The binder covered a surface of a Sphaerotilaceae plasmid stabilization protein that ran from an arginine-bearing helix, across a short strand, to a partly hydrophobic helix and loop. All structures and binding effects described here were computed, and none was measured.

The target sequence was: MQVRLLTEASADLDSIAEYIGQNNPRRARSFIHELRQKIFGLSTMAASFRVVPRYAASELRRRVHDPYQIFYIADVELGVVHVVRVLHSARDTDPLLVRYE

The starting design, a helical minibinder of 89 residues, was: MSEEDYFSFSQNLDELIKIAQKNGLDVLDAGELVQEFMSKVYDNFLKLSDEEFDKLYKKEYKKFAKEFKKRFGKDKELMKILKKLEKIL

This is the structural model for those sequences.
């Protein structure tokens, strides 16, 4: 399957990379590299992580790379995985994911 | 472990999930166990020294491997990947 980042998810990744690079530059590269590998690894693993019950109508799934959560929707017929957001676990996701309810 | 070793370890963890799917096993359960292990380890990645992180990684791997073998120990292909993981440690 092809992995596509929505604009918001790309912006999320940029913000995460900037934040970690400022606060922990020594470890930022390896952490971001692993986070990206988990995102693009969904090309072969999109069915491997559970649908989030609150967002079942959209079939929104979550893959975790703590403290970050990768939210995605798999369209198996089209062969595309849409990564919709990458969010810190401490954030209130309600206003950020309301459209997937 | 080196950064390359942690990356190789993570790729082999994903291989466990892929093999579970290929062999018609409970892929969501395999994914959950792998995610729980990675979460316990990486939640503190930015806070711990290299030595403390390595110690935590090894400690949590032992717990993960025990539970994984309990649920998937009859699959020889999966057990082969667990042996690869132990070799990296």
């Amino acid at each position: 399957m092809q992995v596509r980042l929505l604009t918001e998810a790309s912006a999320d990744l940029d913000s995460i990379a900037e934040y970690i690079g400022q606060n922990n530059p020594r470890r930022a590269r390896s952490f971001i590299h692993e986070l990206r590998q988990k995102i693009f690894g969904l090309s072969t693993m999109a069915a491997s992580f559970r649908v989030v019950p609150r967002y079942a109508a959209s079939e929104l799934r979550r893959r975790v790379h703590d403290p970050y959560q990768i939210f995605y929707i798999a369209d198996v017929e089209l062969g595309v995985v849409h990564v919709v957001r990458v969010l810190h676990s401490a954030r209130d996701t309600d206003p950020l994911l309301v459209r997937y309810e | 472990m080196s950064e390359e070793d942690y990356f190789s370890f993570s790729q082999n963890l994903d291989e466990l999930i892929k093999i579970a799917q290929k062999n018609g096993l409970d892929v969501l359960d395999a994914g959950e166990l792998v995610q729980e292990f990675m979460s316990k380890v990486y939640d503190n990645f930015l806070k711990l020294s290299d030595e403390e992180f390595d110690k935590l990684y090894k400690k949590e791997y032992k717990k993960f491997a025990k539970e994984f073998k309990k649920r998937f120990g009859k699959d020889k292909e999966l057990m082969k990947i667990l042996k690869k993981l132990e070799k990296i440690l």

Trial 1 changed binder leucine 46, which rested against target Ile20 and Asn24, to serine. Predicted binding was greatly reduced, and no reliable complex emerged. Serine was probably too small and polar to cover Ile20.

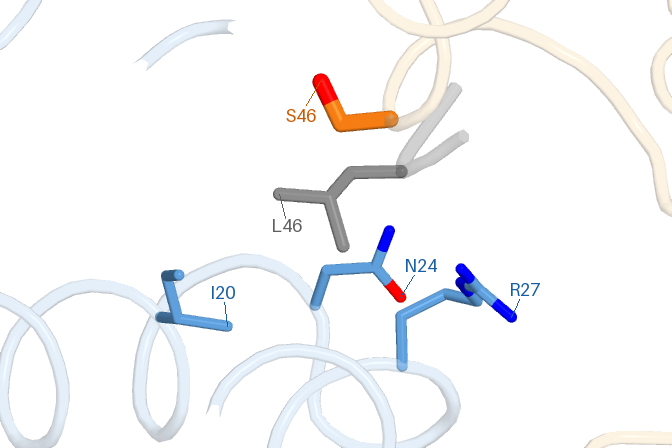
Leucine 46 to serine, with the old side chain gray, the new one orange, and target Ile20, Asn24 and Arg27 blue. Throughout, dashed lines are the polar contacts of just the one model drawn; only those that persist from model to model count as bonds in the text.

Trial 2 changed glutamine 35 to leucine. The glutamine lay against target Phe49 and Val64 and hydrogen-bonded to the Val64 backbone. The calculation strongly disfavored the variant and could not place it reliably. Leucine lacks an amide, so the lost hydrogen bond may have been responsible.

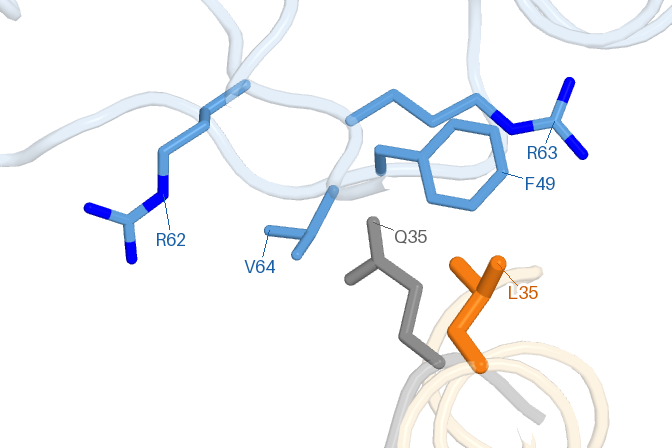
Glutamine 35 to leucine, overlaid on the earlier pose, with target Phe49 and Val64.

Trial 3 combined leucine 28 to glutamine, tyrosine 42 to phenylalanine, aspartate 43 to alanine and leucine 46 to valine. On the target, these positions had respectively met Ser48 through Arg50, His65, the like-charged Asp66, and Ile20 with Asn24. Predicted binding fell sharply, leaving the arrangement uncertain. Losing two interface leucines was a plausible cause, although no mutation was isolated.

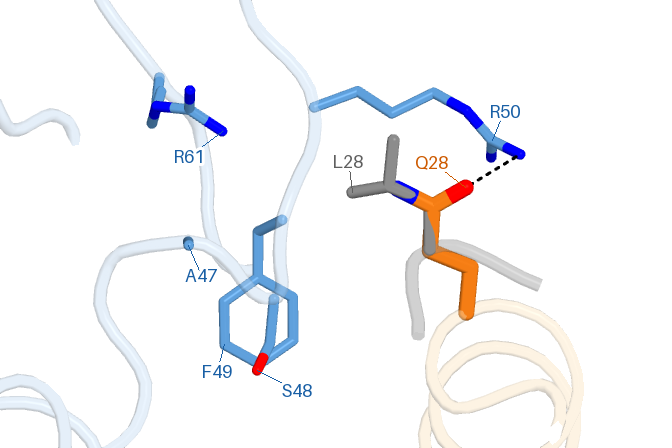
Leucine 28 to glutamine, with target Ser48, Phe49 and Arg50.

In trial 4, phenylalanine 45 was changed to glutamate. Its ring had touched target Arg27 and Phe31, and its backbone had bonded to Arg27. Predicted binding was reduced, with no dependable placement. A charge complementary to arginine apparently could not replace aromatic packing.

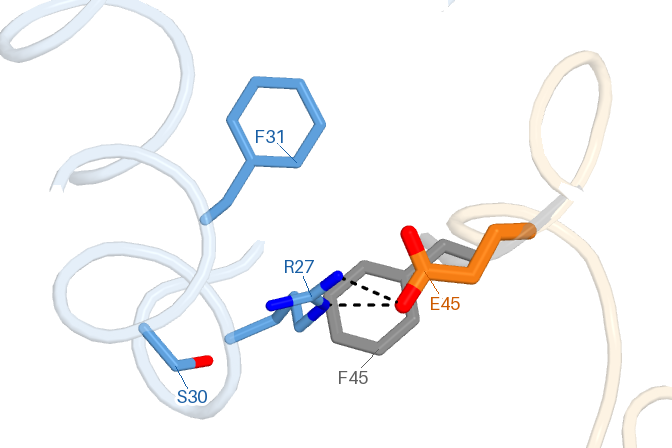
Phenylalanine 45 to glutamate, with target Arg27, Ser30 and Phe31.

Trial 5 changed aspartate 14, which touched target Met45 and formed a salt bridge with Arg63, to glycine. The calculation heavily disfavored it and gave no trustworthy complex. Glycine removed the charge and may also have loosened the first helix.

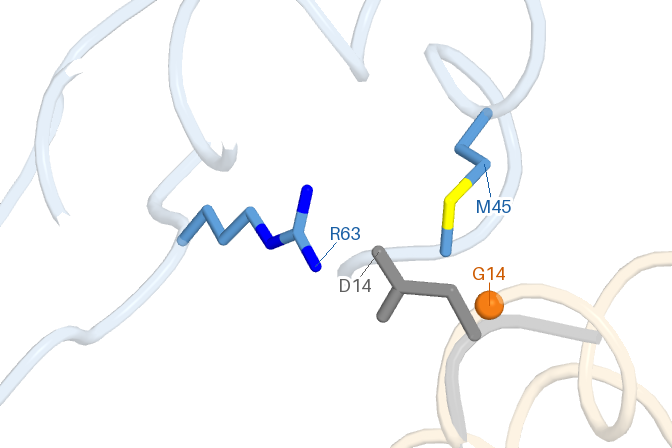
Aspartate 14 to glycine, overlaid on the earlier pose, with target Met45 and Arg63.

Trial 6 changed serine 39, a hydrogen-bond partner of target Asp66, to asparagine. Predicted binding was much reduced, and the binder's position became unclear. The larger amide perhaps did not fit where the hydroxyl had.

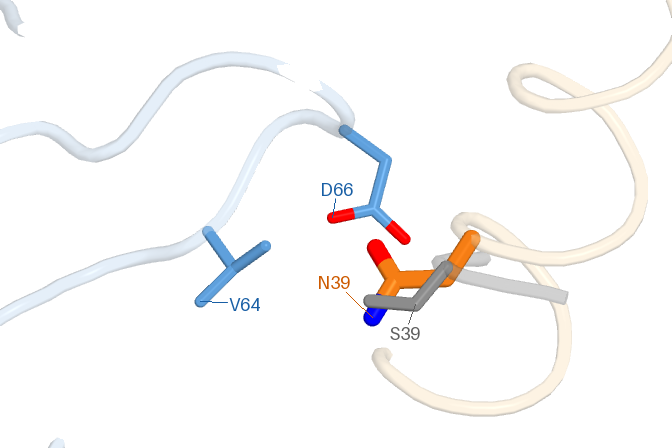
Serine 39 to asparagine, with target Val64 and Asp66.

Trial 7 joined glutamate 3 to aspartate, aspartate 14 to alanine, isoleucine 17 to valine and phenylalanine 45 to arginine. Their respective target partners had been Ser30, Met45 with Arg63, Met45 with Phe49, and Arg27 with Phe31. The calculation strongly disfavored the set and left its placement unresolved. Lost charge pairing, thinner packing and repulsion from Arg27 could all have contributed.

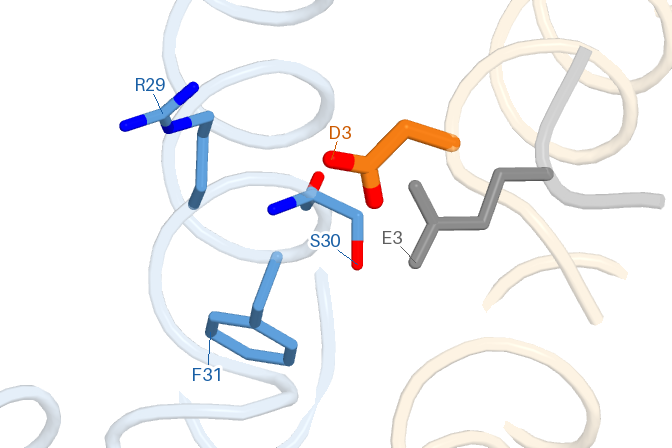
Glutamate 3 to aspartate, overlaid on the earlier pose, with target Arg29, Ser30 and Phe31.

Trial 8 changed methionine 38, which only grazed target Lys38, to glutamate. Predicted binding was essentially unchanged, so the starting design remained the running best. The glutamate formed a salt bridge with Lys38, but losses elsewhere, including the contact of binder Ile17 with target Phe49, may have offset it.

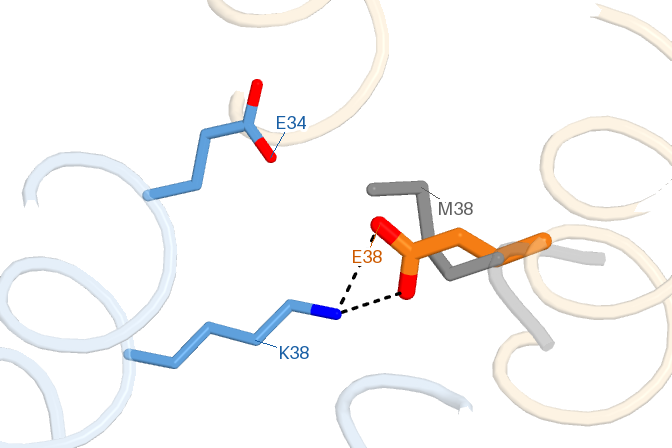
Methionine 38 to glutamate, with target Glu34 and Lys38.

Trial 9 changed glutamate 32, salt-bridged to target Arg50, to aspartate. Predicted binding was greatly improved, and this variant became the running best. Asp32 kept the bridge and also nestled against Arg50. The binder shifted, pairing its Glu3 with target Arg27 and bringing its Phe7 onto target Lys38, while some other contacts lapsed. The shorter acid possibly allowed a closer fit.

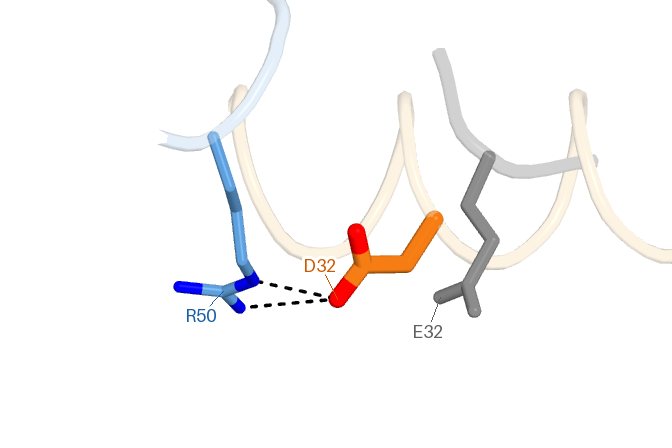
Glutamate 32 to aspartate, with target Arg50.

Trial 10 changed lysine 18, which leaned on target Met45, to arginine. The mutation was disfavored by the calculation. Arginine touched the same methionine, so the contacts offered no explanation.

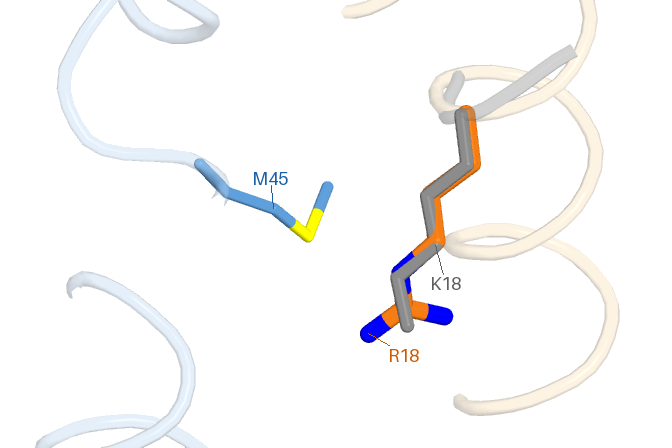
Lysine 18 to arginine, with target Met45.

In trial 11, glutamate 3, now paired with target Arg27, was changed to aspartate. Predicted binding dropped steeply. Asp3 kept the salt bridge and hydrogen-bonded to target Ser30, but binder Phe7 left target Lys38 and His65, and binder Asp29 lost its bridge to target Arg50. Accommodating the shorter reach may have disturbed these other contacts.

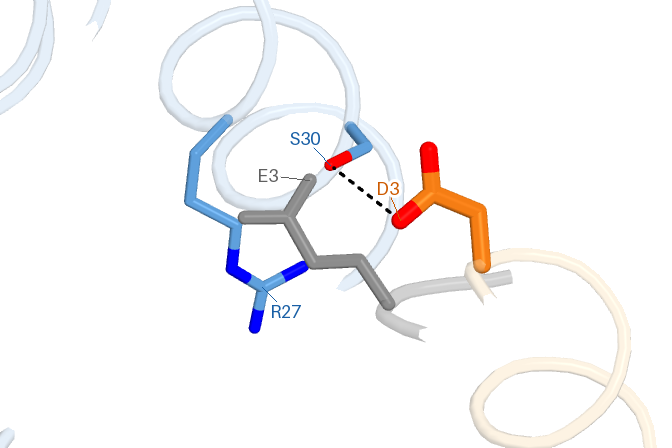
Glutamate 3 to aspartate, with the old binder overlaid on the new pose beside target Arg27 and Ser30.

Trial 12 combined lysine 18 to arginine, glycine 31 to alanine, aspartate 43 to serine and leucine 85 to isoleucine. Lys18 had touched target Met45, Gly31 had brushed target Ser48, and the others had no persistent target partner. Predicted binding was improved, and all four were carried forward. Arg18 stayed on Met45, Ala31 met target Phe49, and Ser43 and Ile85 remained unengaged. The added methyl may have filled a gap or steadied the helix, but credit could not be assigned to one mutation.

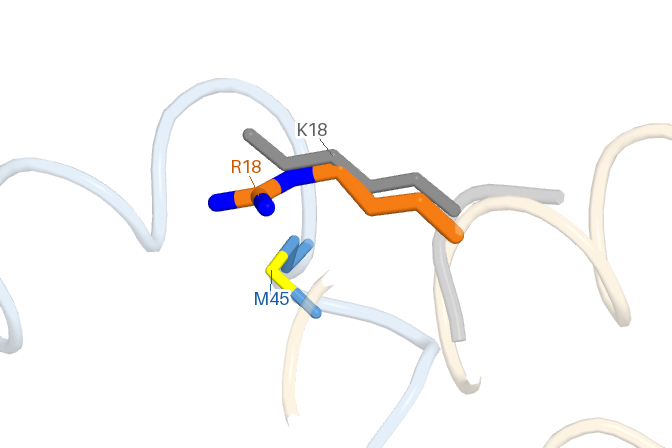
Lysine 18 to arginine, beside target Met45.

Trial 13 again changed methionine 38, now without a lasting target contact, to glutamate. The calculation favored the variant, which became the running best. The salt bridge to target Lys38 formed without the losses of trial 8, suggesting that its value depended on the surrounding interface.

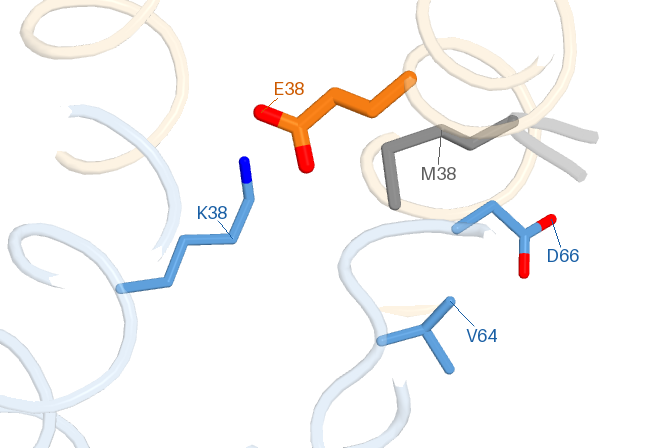
Methionine 38 to glutamate, with target Lys38, Val64 and Asp66.

Trial 14 comprised serine 8 to asparagine, arginine 18 to lysine, leucine 28 to histidine and phenylalanine 45 to arginine. Ser8 had no regular target partner, while the others respectively met target Thr44 and Met45, Ser48 through Arg50, and Arg27, Ser30 and Phe31. Predicted binding was reduced. Lys18 and His28 preserved their positions' contacts, and His28 added a hydrogen bond to the target Ala47 backbone. Binder Arg45, however, lost the packing and sat near target Arg27, a likely source of repulsion, though its effect was not isolated.

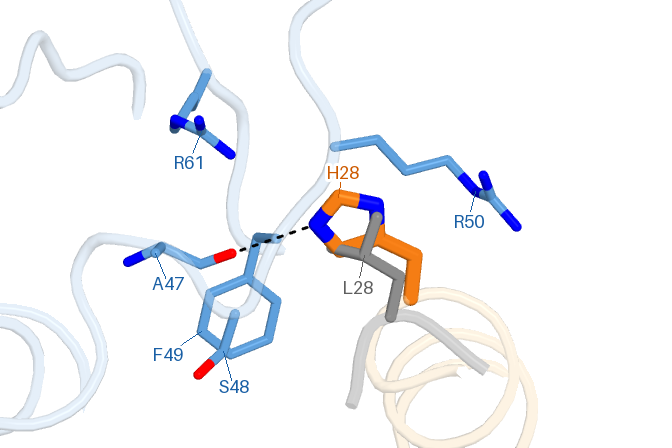
Leucine 28 to histidine, with target Ala47, Ser48, Phe49 and Arg50.

Trial 15 grouped glutamine 35 to asparagine, phenylalanine 45 to leucine, serine 49 to aspartate and aspartate 50 to alanine. Gln35 had engaged target Phe49 and Val64. The other three had contacted target Arg27, with Asp50 bridging both it and Arg26. The calculation strongly disfavored the variant and produced no convincing complex, perhaps because two regions were weakened together.

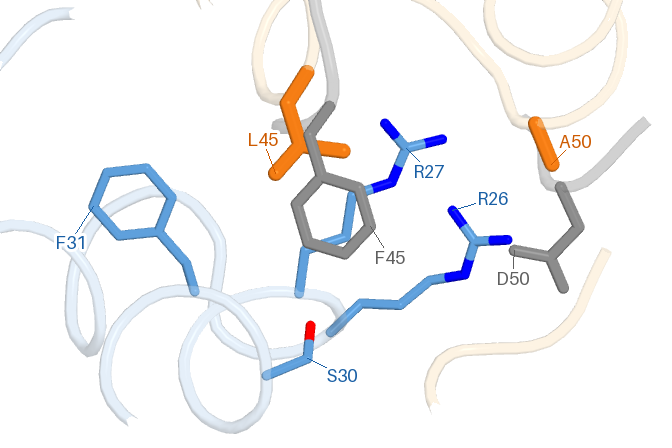
Phenylalanine 45 to leucine and aspartate 50 to alanine, with target Arg26, Arg27 and Phe31.

Trial 16 changed arginine 18, which hydrogen-bonded to target Thr44 and touched Met45, to proline. Predicted binding was severely reduced. Proline still reached Met45, but the hydrogen bond vanished, as did the packing of binder Asp32 against target Arg50. Proline probably distorted the first helix.

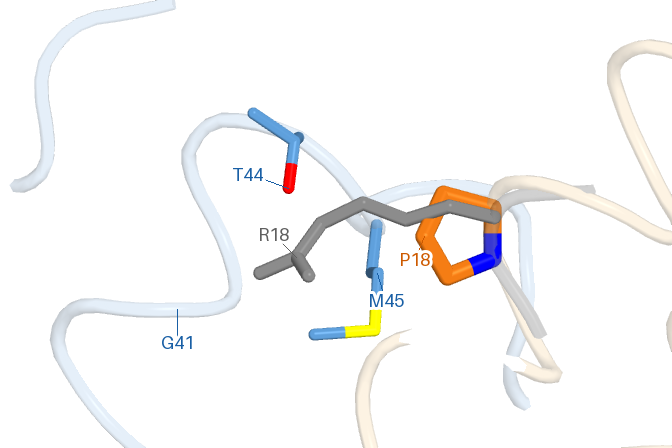
Arginine 18 to proline, with target Gly41, Thr44 and Met45.

Trial 17 combined glutamate 3 to glutamine, aspartate 14 to glutamate, aspartate 32 to leucine and aspartate 50 to serine. Glu3 had hydrogen-bonded to target Ser30, and the aspartates had respectively paired with target Arg63, Arg50, and both Arg26 and Arg27. The set was heavily disfavored by the calculation. Glu14 kept its bridge, but Gln3 lost the hydrogen bond, Leu32 disengaged, and Ser50 made only a hydrogen bond to Arg27. The missing salt bridges were a likely joint cause.

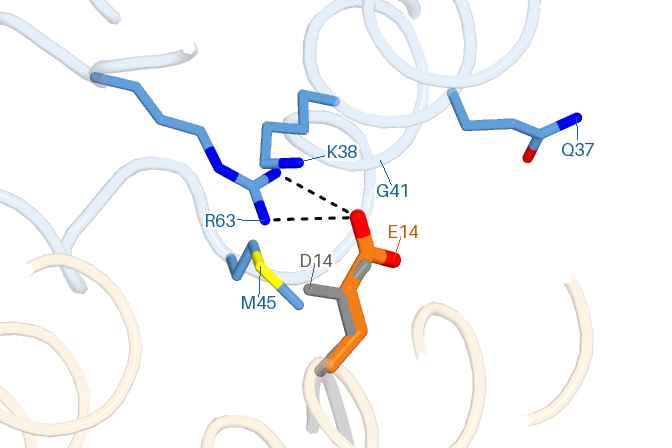
Aspartate 14 to glutamate, with target Lys38, Met45 and Arg63.

Trial 18 changed glutamine 35, still against target Phe49 and bonded to the Val64 backbone, to tryptophan. Predicted binding was greatly reduced, and no reliable arrangement was found. The bulky indole probably could not reproduce the amide's fit.

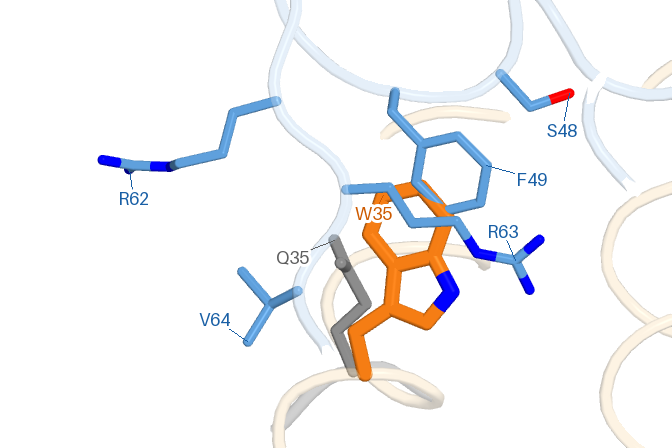
Glutamine 35 to tryptophan, overlaid on the earlier pose, with target Phe49 and Val64.

The best design overall came from trial 13, with a confidently modelled interface and predicted binding greatly improved over the start. It carried lysine 18 to arginine, glycine 31 to alanine, glutamate 32 to aspartate, methionine 38 to glutamate, aspartate 43 to serine and leucine 85 to isoleucine.

Its sequence was: MSEEDYFSFSQNLDELIRIAQKNGLDVLDAADLVQEFESKVYSNFLKLSDEEFDKLYKKEYKKFAKEFKKRFGKDKELMKILKKIEKIL

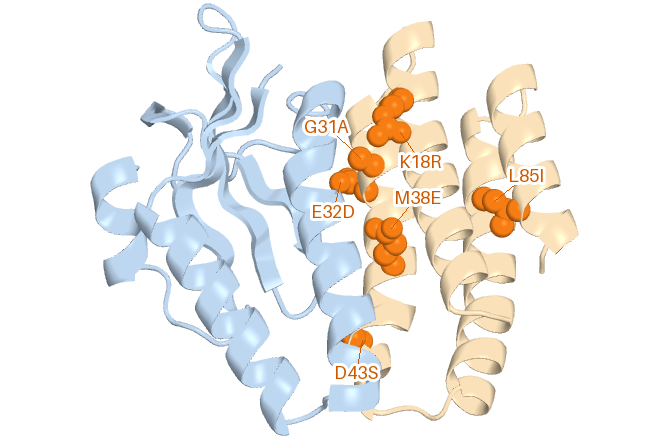
The final complex, with the target pale blue, the binder pale orange and side chains differing from the start as orange spheres.

Taken together, the predictions favored a binder that met the target's basic residues with acids: Asp14 at Arg63, Asp32 at Arg50 and, depending on context, Glu38 at Lys38. Binder Asp50 at target Arg26 and Arg27 fitted this pattern but was never varied alone. Length mattered, with aspartate preferred at binder position 32 and glutamate at position 3. The calculation also favored aromatic Phe45 and aliphatic Leu46 over target Phe31 and Ile20, while binder Ile17, Leu28 and Ala31 supplied nonpolar cover around target Phe49, on evidence from combined mutations only. Between these patches, it preferred the amide of Gln35 at the target Val64 backbone and the small hydroxyl of Ser39 at target Asp66. The changes it suggested avoiding in the binder were a charge at position 45, a small polar residue at 46, hydrophobic replacements at 35, a larger side chain at 39, and helix breakers at 14 and 18.